# Side-chain changes in a minibinder for a Deinococcus DinB-like protein

The starting design is a 70-residue minibinder with two helices joined by a glycine-rich loop, modelled against a DinB-like domain-containing protein from Deinococcus.

Target sequence: MTDPRQPLMTQPLSTQSLIVQLLDAEFTAFEAALHACPDALFGRVPRVGHRVAWHALHVMDWTRATIQPGLTGPDPAHTFGYLGFEDTDWARAAHGPTLAEETDAPALIRAAVSDVFNAARRDLKNAPAGRFDPDATFQMFHKRRDVTGSVTYHLRHTAYHRGQIALVTKELQ

Starting design: DDFFFDSFDPDDLNELFERFQYKMQDFFRRQKRRRRRNGGGGELTPEDVQEFREIFQDYVMDLDEMFGIV

A model of the two together, with the target as the first chain:
């Protein structure tokens, strides 16, 4: 029995609330990593791997693909420039202009990322609670995937690329 | 400084990803089992919330250490 006077931190959270909380924190940390990279280095190609600008757009596009109003799967009317699987049939079918290019000014790229993260925060919070049931699925391009599985994968994915941004920034300084 | 990136081992990264994936799949499998037994929604106990946070926090800590950020 839940006592209405019990502090919020000692009550069970919904899966939705927990995911919202963790992704909000991770999106904030990712944005901080983008701002910590000097503009002069943002578009520079490291010895190994992709430039910071690429990582920013890659996470932005996977955020757009994974998180949208209703958590119903990527909008087939949208295209994605930076998914990272462009040699596959499913990625080529979704490939096209996105919200920024990796050669754009760093401020424009950071703003595009921030706008996408803010939309994702709203979409996660406003999605029907049933989308976070363990059995809920949506169509993710060529494959039907668990909603909670996809969103938590993207939490891991965002943290991974935040680490990559820190590494590239450190290499180039 | 450049050697910092050269110490990065892809097999260690894959192992870290697999550990995270296993723990998250197991977590949600247990939620599916609990839901079938009880007919409840997606609510988590305080223990569930703690476990979920720890799985991700451990992953992030290990990732940051692997990348030399902390």
């Amino acid at each position: 029995m839940t006592d209405p006077r019990q502090p919020l931190m000692t009550q069970p959270l919904s899966t939705q609330s927990l995911i919202v909380q963790l992704l909000d924190a991770e999106f904030t940390a990712f944005e901080a990593a983008l701002h910590a990279c000097p503009d002069a280095l943002f578009g520079r190609v490291p010895r190994v791997g992709h430039r910071v600008a690429w990582h920013a757009l890659h996470v932005m596009d996977w955020t757009r693909a994974t998180i949208q109003p209703g958590l119903t799967g990527p909008d087939p009317a949208h295209t994605f420039g930076y998914l990272g699987f462009e040699d596959t049939d499913w990625a080529r079918a979704a490939h096209g202009p996105t919200l920024a290019e990796e050669t754009d000014a760093p401020a424009l790229i950071r703003a595009a990322v921030s706008d996408v993260f803010n939309a994702a925060r709203r979409d996660l919070k406003n999605a029907p609670a049933g989308r976070f049931d363990p059995d809920a699925t949506f169509q993710m391009f060529h494959k039907r995937r668990d909603v909670t599985g996809s969103v938590t994968y993207h939490l891991r994915h965002t943290a991974y690329h935040r680490g990559q941004i820190a590494l590239v920034t450190k290499e180039l300084q | 400084d450049d050697f910092f990136f050269d110490s990065f081992d892809p097999d260690d990264l894959n192992e870290l990803f697999e550990r995270f994936q296993y723990k998250m799949q197991d977590f949600f499998r247990r939620q599916k089992r609990r839901r079938r037994r009880n007919g409840g929604g997606g609510e988590l106990t305080p223990e569930d919330v703690q476990e979920f946070r720890e799985i991700f926090q451990d992953y992030v800590m290990d990732l940051d250490e692997m990348f030399g950020i902390v």

Both binder helices lie along the target helix that carries T152, R156, A159 and Y160. The first also reaches target P134 and D135, while the second and the connecting loop meet the target between L13 and L22. The binder's tail rests on target A166.

All structures and effects on binding described here are computed, not measured. Each step mutates the running best, initially the starting design, and is compared with it.

## Step 1: V49M

Binder V49, in the second helix, rests against target L13. With methionine there, predicted affinity falls. The variant has no reliable pose, so it is only an inference that this spot suits a compact side chain better than a long one.

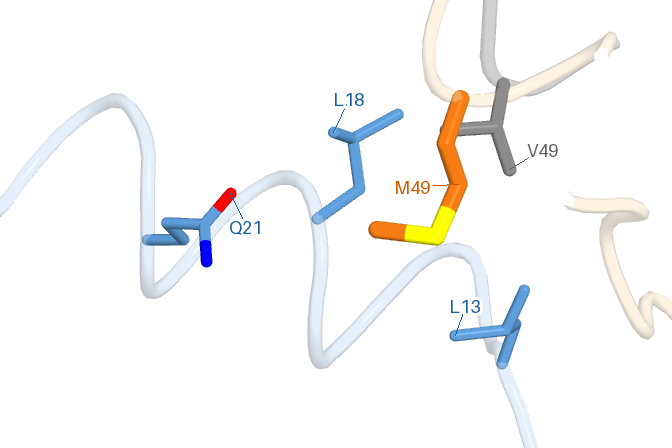
V49M near target L13, L18 and Q21, with the old side chain gray, the new one orange and target residues blue. Each close-up shows one of several predicted models, with close polar atoms joined by dashes; the text counts only contacts that most of the models share.

## Step 2: V60E

Binder V60, further along that helix, only grazes target A159 and R162. Glutamate lowers predicted affinity, and the binder's placement becomes uncertain. Any attraction to the arginine may be outweighed by the cost of partly burying a charge.

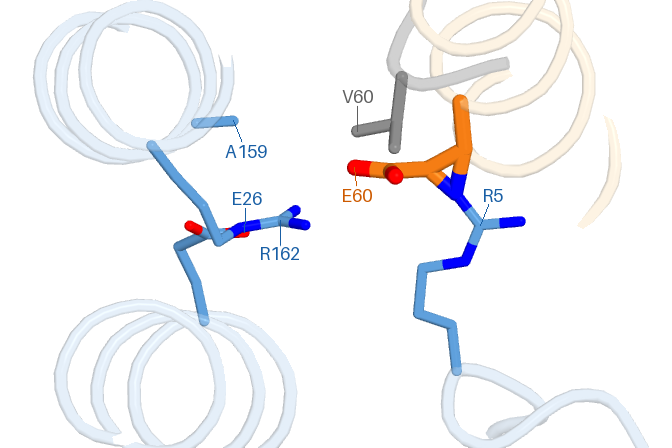
V60E beside target E26, A159 and R162.

## Step 3: F52Y

This mutation adds a hydroxyl to binder F52, a second-helix ring lying against target L18 and L22. Predicted affinity falls, and no dependable pose emerges. The two leucines offer no side-chain hydrogen bond, which probably makes a polar tip costly.

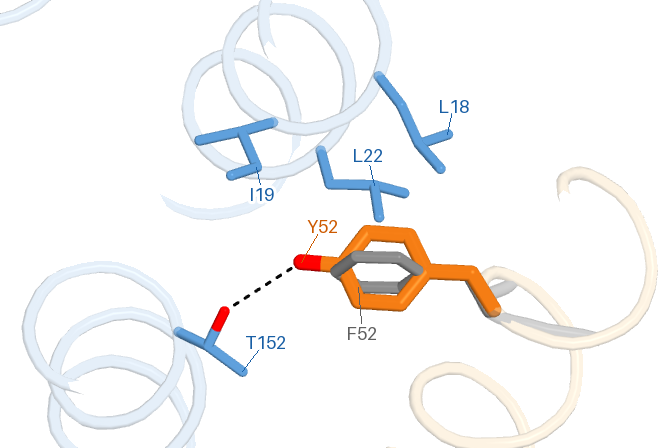
F52Y with target L18, I19, L22 and T152.

## Step 4: L63I

Binder L63, in the second helix, contacts target A159 and Y160. Swapping it for isoleucine brings predicted affinity down and leaves the pose unresolved. The two residues are the same size, so the position of the branch may be what matters.

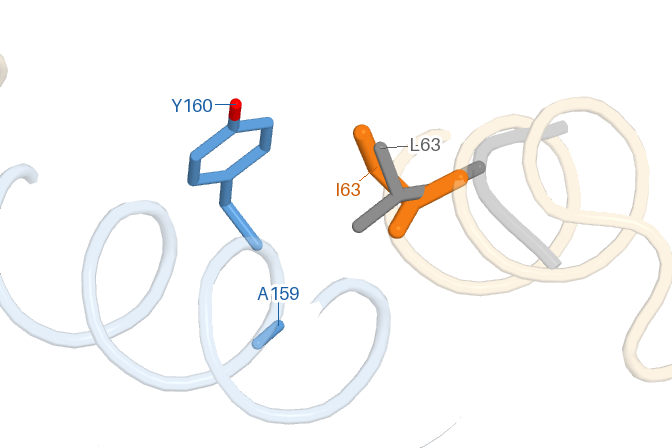
L63I next to target A159 and Y160.

## Step 5: L44M

In the connecting loop, binder L44 forms a backbone-to-backbone hydrogen bond with target L13 and leans on S14 and L18. Predicted affinity drops with methionine. The complex cannot be modelled with confidence, but a flexible, unbranched chain may hold the loop less firmly.

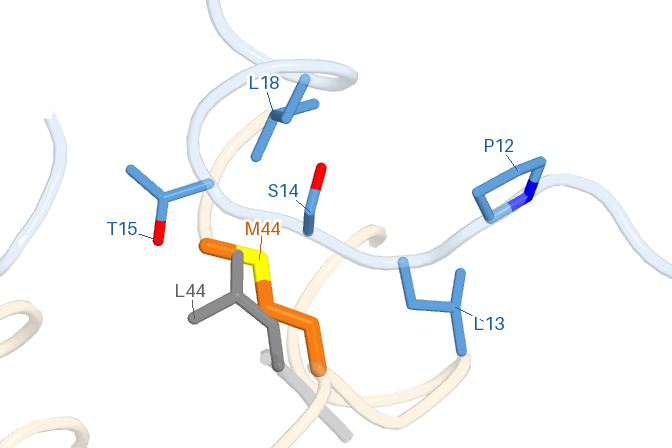
L44M among target L13, S14, T15 and L18.

## Step 6: I69L

Binder I69, in the tail, touches target A166. Leucine raises predicted affinity sharply. It keeps that contact and adds target G163, suggesting that its shape fits the shallow surface left by these small residues. I69L is carried into the running best.

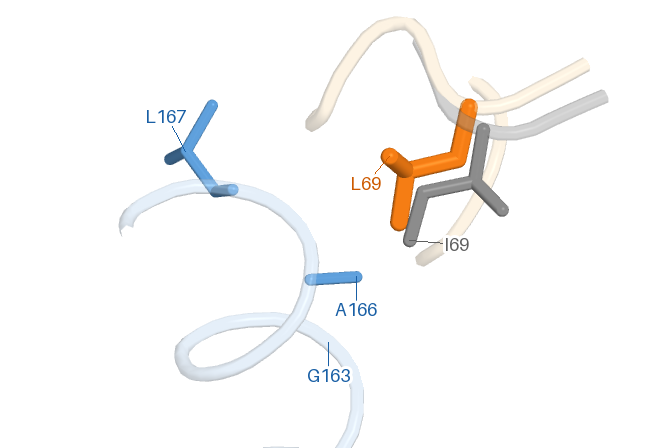
I69L against target G163, A166 and L167.

## Step 7: L44E

Glutamate replaces binder L44, which now lies against target S14, T15 and L18 and retains its backbone bond to L13. The fall in predicted affinity is large, and no trustworthy pose remains. A charge is probably a poor substitute for leucine's nonpolar contact with target L18.

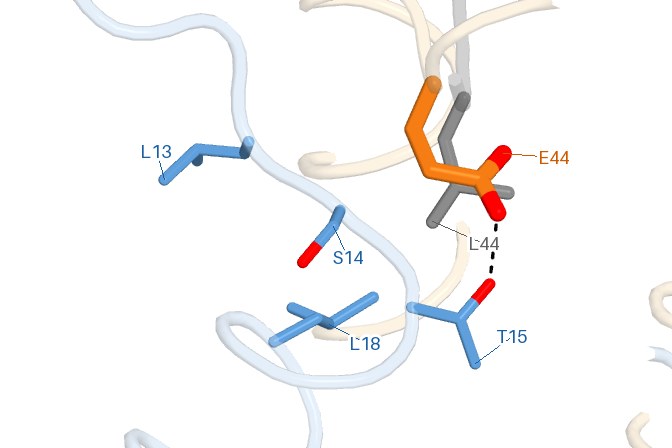
L44E with target L13, S14, T15 and L18.

## Step 8: L63F

Binder L63, which rests on target Y160 in the running best, becomes phenylalanine. Predicted affinity falls steeply, with the binder's position left in doubt. Together with the isoleucine result, this suggests a snug space that accepts neither extra bulk nor different branching.

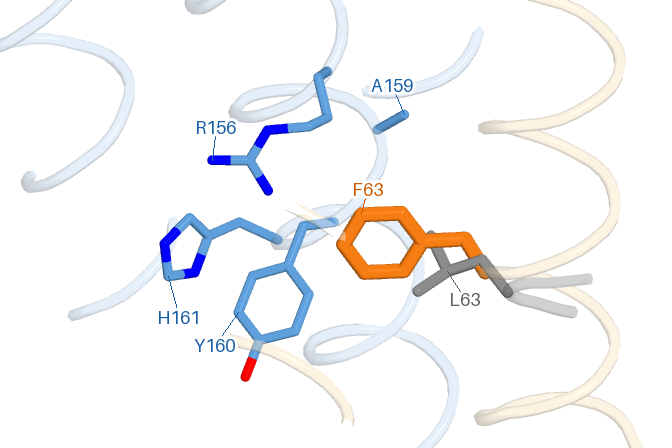
L63F, laid onto the earlier design's pose, near target R156, A159 and Y160.

## Step 9: R53F

Binder R53, in the second helix, lies along target L18 and hydrogen-bonds to Q21. Phenylalanine causes a large drop in predicted affinity. There is no reliable pose to inspect, though the ring cannot supply arginine's hydrogen bond, a likely part of the cost.

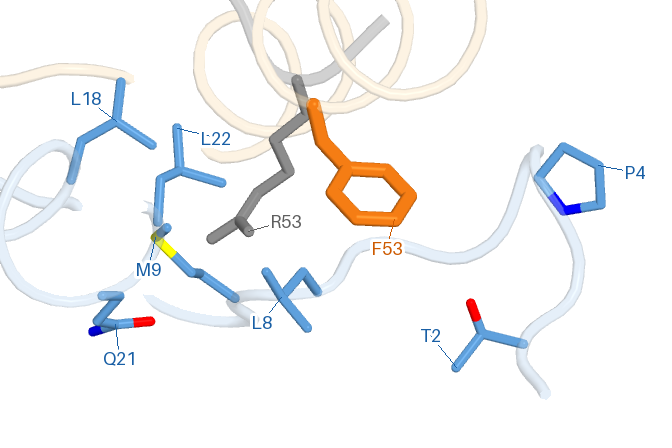
R53F near target M9, L18, Q21 and L22.

## Step 10: L69F

Binder L69, seated on target G163 and A166, is enlarged to phenylalanine. Predicted affinity falls a long way. The ring keeps both contacts and adds target L167, while binder D2 gains a salt bridge to target K143 and binder F5 meets target W62. However, binder G68 loses its backbone hydrogen bond to target K170. The ring may displace the tail, but the contacts do not explain so large a fall.

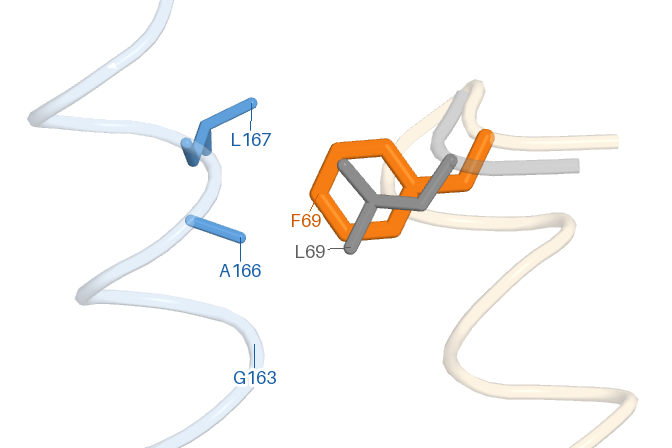
L69F against target G163, A166 and L167.

## Step 11: R53H

Histidine takes the place of binder R53, the partner of target L18 and Q21. Predicted affinity declines. The new side chain touches target L22 instead of either former partner. Both replacements tried here point to a need for arginine's reach and polar tip.

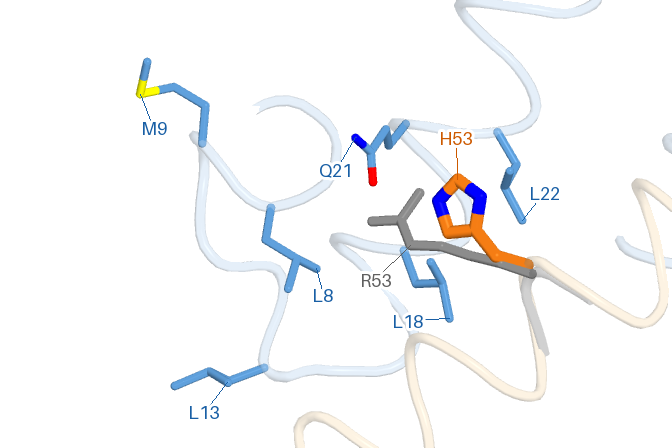
R53H among target L18, Q21 and L22.

## Step 12: F56H/F67H

Two second-helix rings change together. Binder F56 covers target L155 and A159, and binder F67 covers target Y160, G163, Q164 and L167. With histidine at both, predicted affinity falls sharply.

Binder H56 keeps target L155 and trades A159 for L22. Binder H67 keeps target G163 and hydrogen-bonds to Q164, but leaves Y160 and L167. Elsewhere, binder L63 gains target A159, binder D64 forms a salt bridge with target R162, and binder M24 loses target T152. The new polar bonds apparently cannot repay the lost nonpolar cover, though neither mutation can be blamed alone.

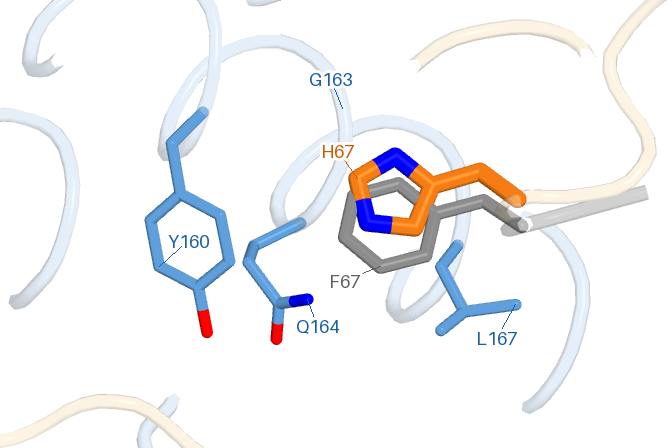
F67H with target Y160, G163, Q164 and L167.

## Step 13: D64F

In the running best, binder D64 on the second helix makes only glancing contact with target R162. Predicted affinity rises with phenylalanine. The ring lies against target R162 and G163, plausibly using the arginine's long side chain and the open space over the glycine.

The pose also shifts: binder L44 exchanges target T15 for L13, and binder M24 and R35 lose target T152 and D133, respectively. D64F joins I69L in the running best.

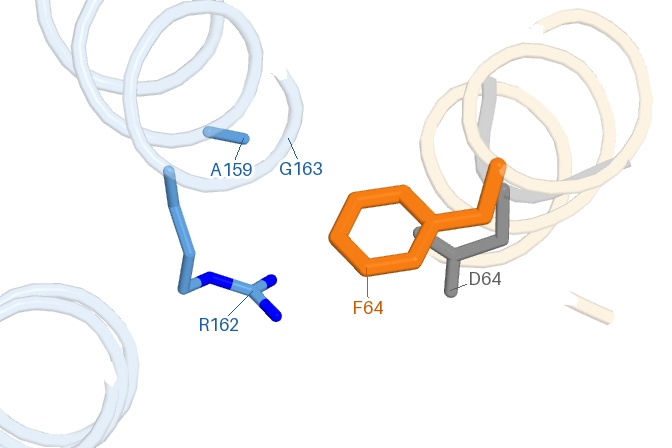
D64F beside target A159, R162 and G163.

## Step 14: L44V

Binder L44, backbone-bonded to target L13 and touching L13, S14 and L18, is shortened to valine. Predicted affinity goes down. Valine still meets target L13 and S14, but the hydrogen bond and the L18 contact disappear. With methionine and glutamate also faring worse, the loop seems to need leucine's length, branching and nonpolar character together.

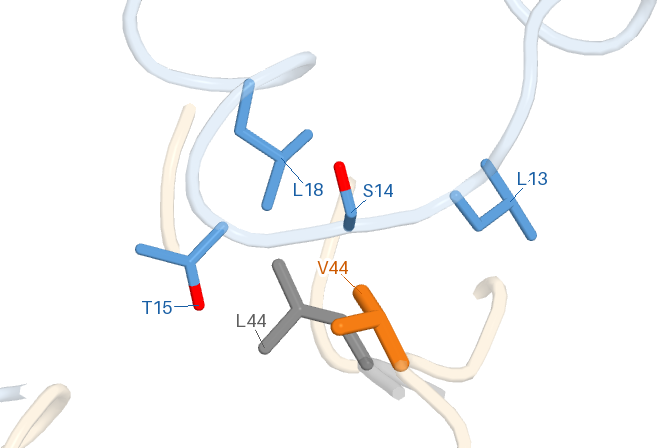
L44V with target L13, S14, T15 and L18.

## Step 15: V60I/G68S

Binder V60 skims target A159 and R162, and binder G68 in the tail hydrogen-bonds through its backbone to target K170. Changing them to isoleucine and serine lowers predicted affinity.

Binder I60 settles on target A159, and binder S68 keeps the backbone bond. The pose moves, with binder R35 meeting target P134, binder R53 meeting target L18, and binder Y59 gaining a hydrogen bond to target R156. These gains do not account for the fall, and the two mutations cannot be separated.

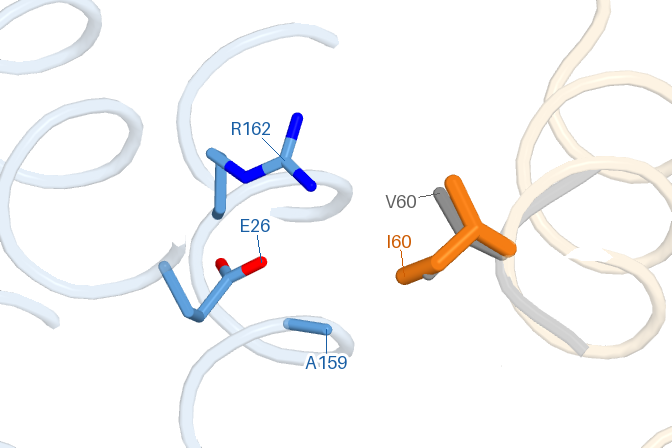
V60I near target E26, A159 and R162.

## Step 16: F20Y/G42S

Binder F20, in the first helix, rests on target R156, while binder G42 in the connecting loop brushes target L13 and S14. With tyrosine and serine in their places, predicted affinity rises.

Binder Y20 only grazes target R156, and binder S42 has no lasting target contact. Instead, binder Q21 hydrogen-bonds to target R156 and binder M24 leans on it. Binder R35 gains target P134, and binder G68 loses its bond to target K170. The benefit may be indirect, through the seating of the first helix, and cannot be assigned to either mutation. Both enter the running best.

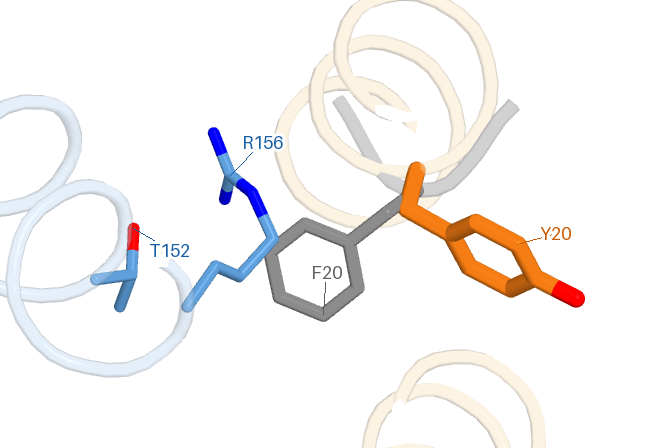
F20Y beside target T152 and R156.

## Step 17: F17D

Binder F17, in the first helix, lies against target Y160. Aspartate leaves predicted affinity about the same. It gives up that contact and forms a salt bridge with target R156, apparently an even trade. The running best keeps F17.

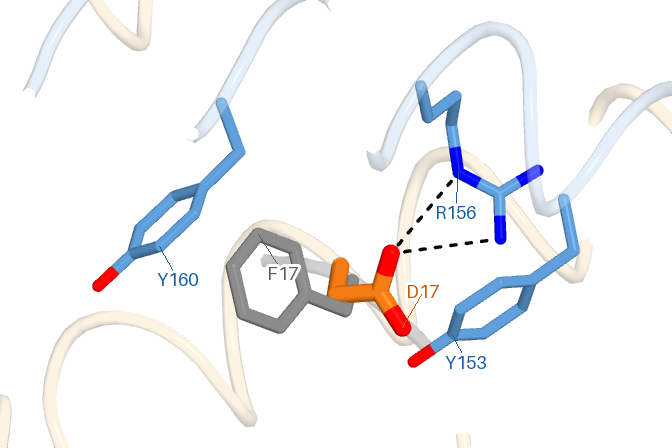
F17D among target Y153, R156 and Y160.

## Step 18: Y59R

Binder Y59, in the second helix, rests on target R156 and hydrogen-bonds to its backbone. Arginine sends predicted affinity far down, and no credible pose results. Losing the ring and placing a positive charge beside a target arginine probably both contribute.

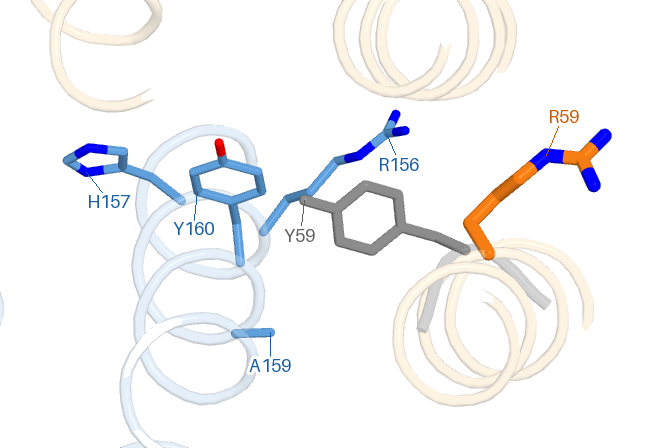
Y59R near target R156, H157, A159 and Y160.

## The resulting design

The best design overall carries F20Y/G42S/D64F/I69L. Its predicted affinity is far above that of the starting design, and its interface is modelled with confidence.

Final sequence: DDFFFDSFDPDDLNELFERYQYKMQDFFRRQKRRRRRNGGGSELTPEDVQEFREIFQDYVMDLFEMFGLV

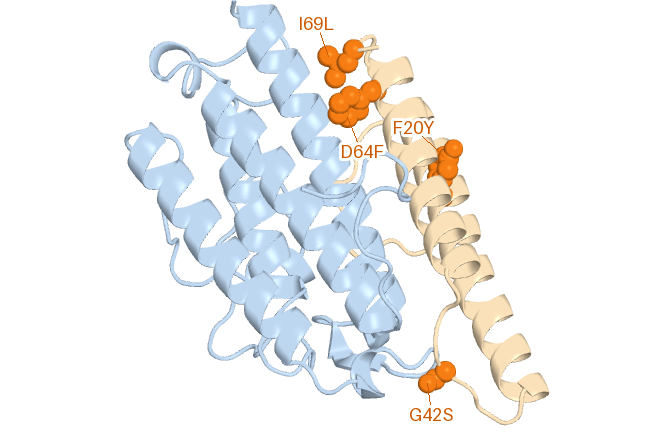
The final complex, with the target pale blue, the binder pale orange and side chains that differ from the start as orange spheres.

## What this target wants from a binder

The predictions favor close nonpolar packing along the target helix from T152 to L167. Binder F56, L63, F64, F67 and L69 cover much of it, with phenylalanine preferred over aspartate at 64 and leucine the best residue tried at 63 and 69. Target R156 suits binder Y59, with its ring and hydroxyl, and a hydrogen bond from binder Q21. Binder position 17 accepts either a ring or an acid.

Around target L13, L18 and L22, the predictions favor leucine at binder 44, valine at 49 and phenylalanine at 52, with arginine at 53 reaching target Q21. Tyrosine at binder 20 and serine at 42 are supported only as a pair.

The changes predicted to weaken binding include a charge at binder 44, 59 or 60, a hydroxyl on the ring at 52, histidines at 56 and 67 together, and aromatic rings at 53, 63 or 69. Additional contacts alone do not ensure higher predicted affinity.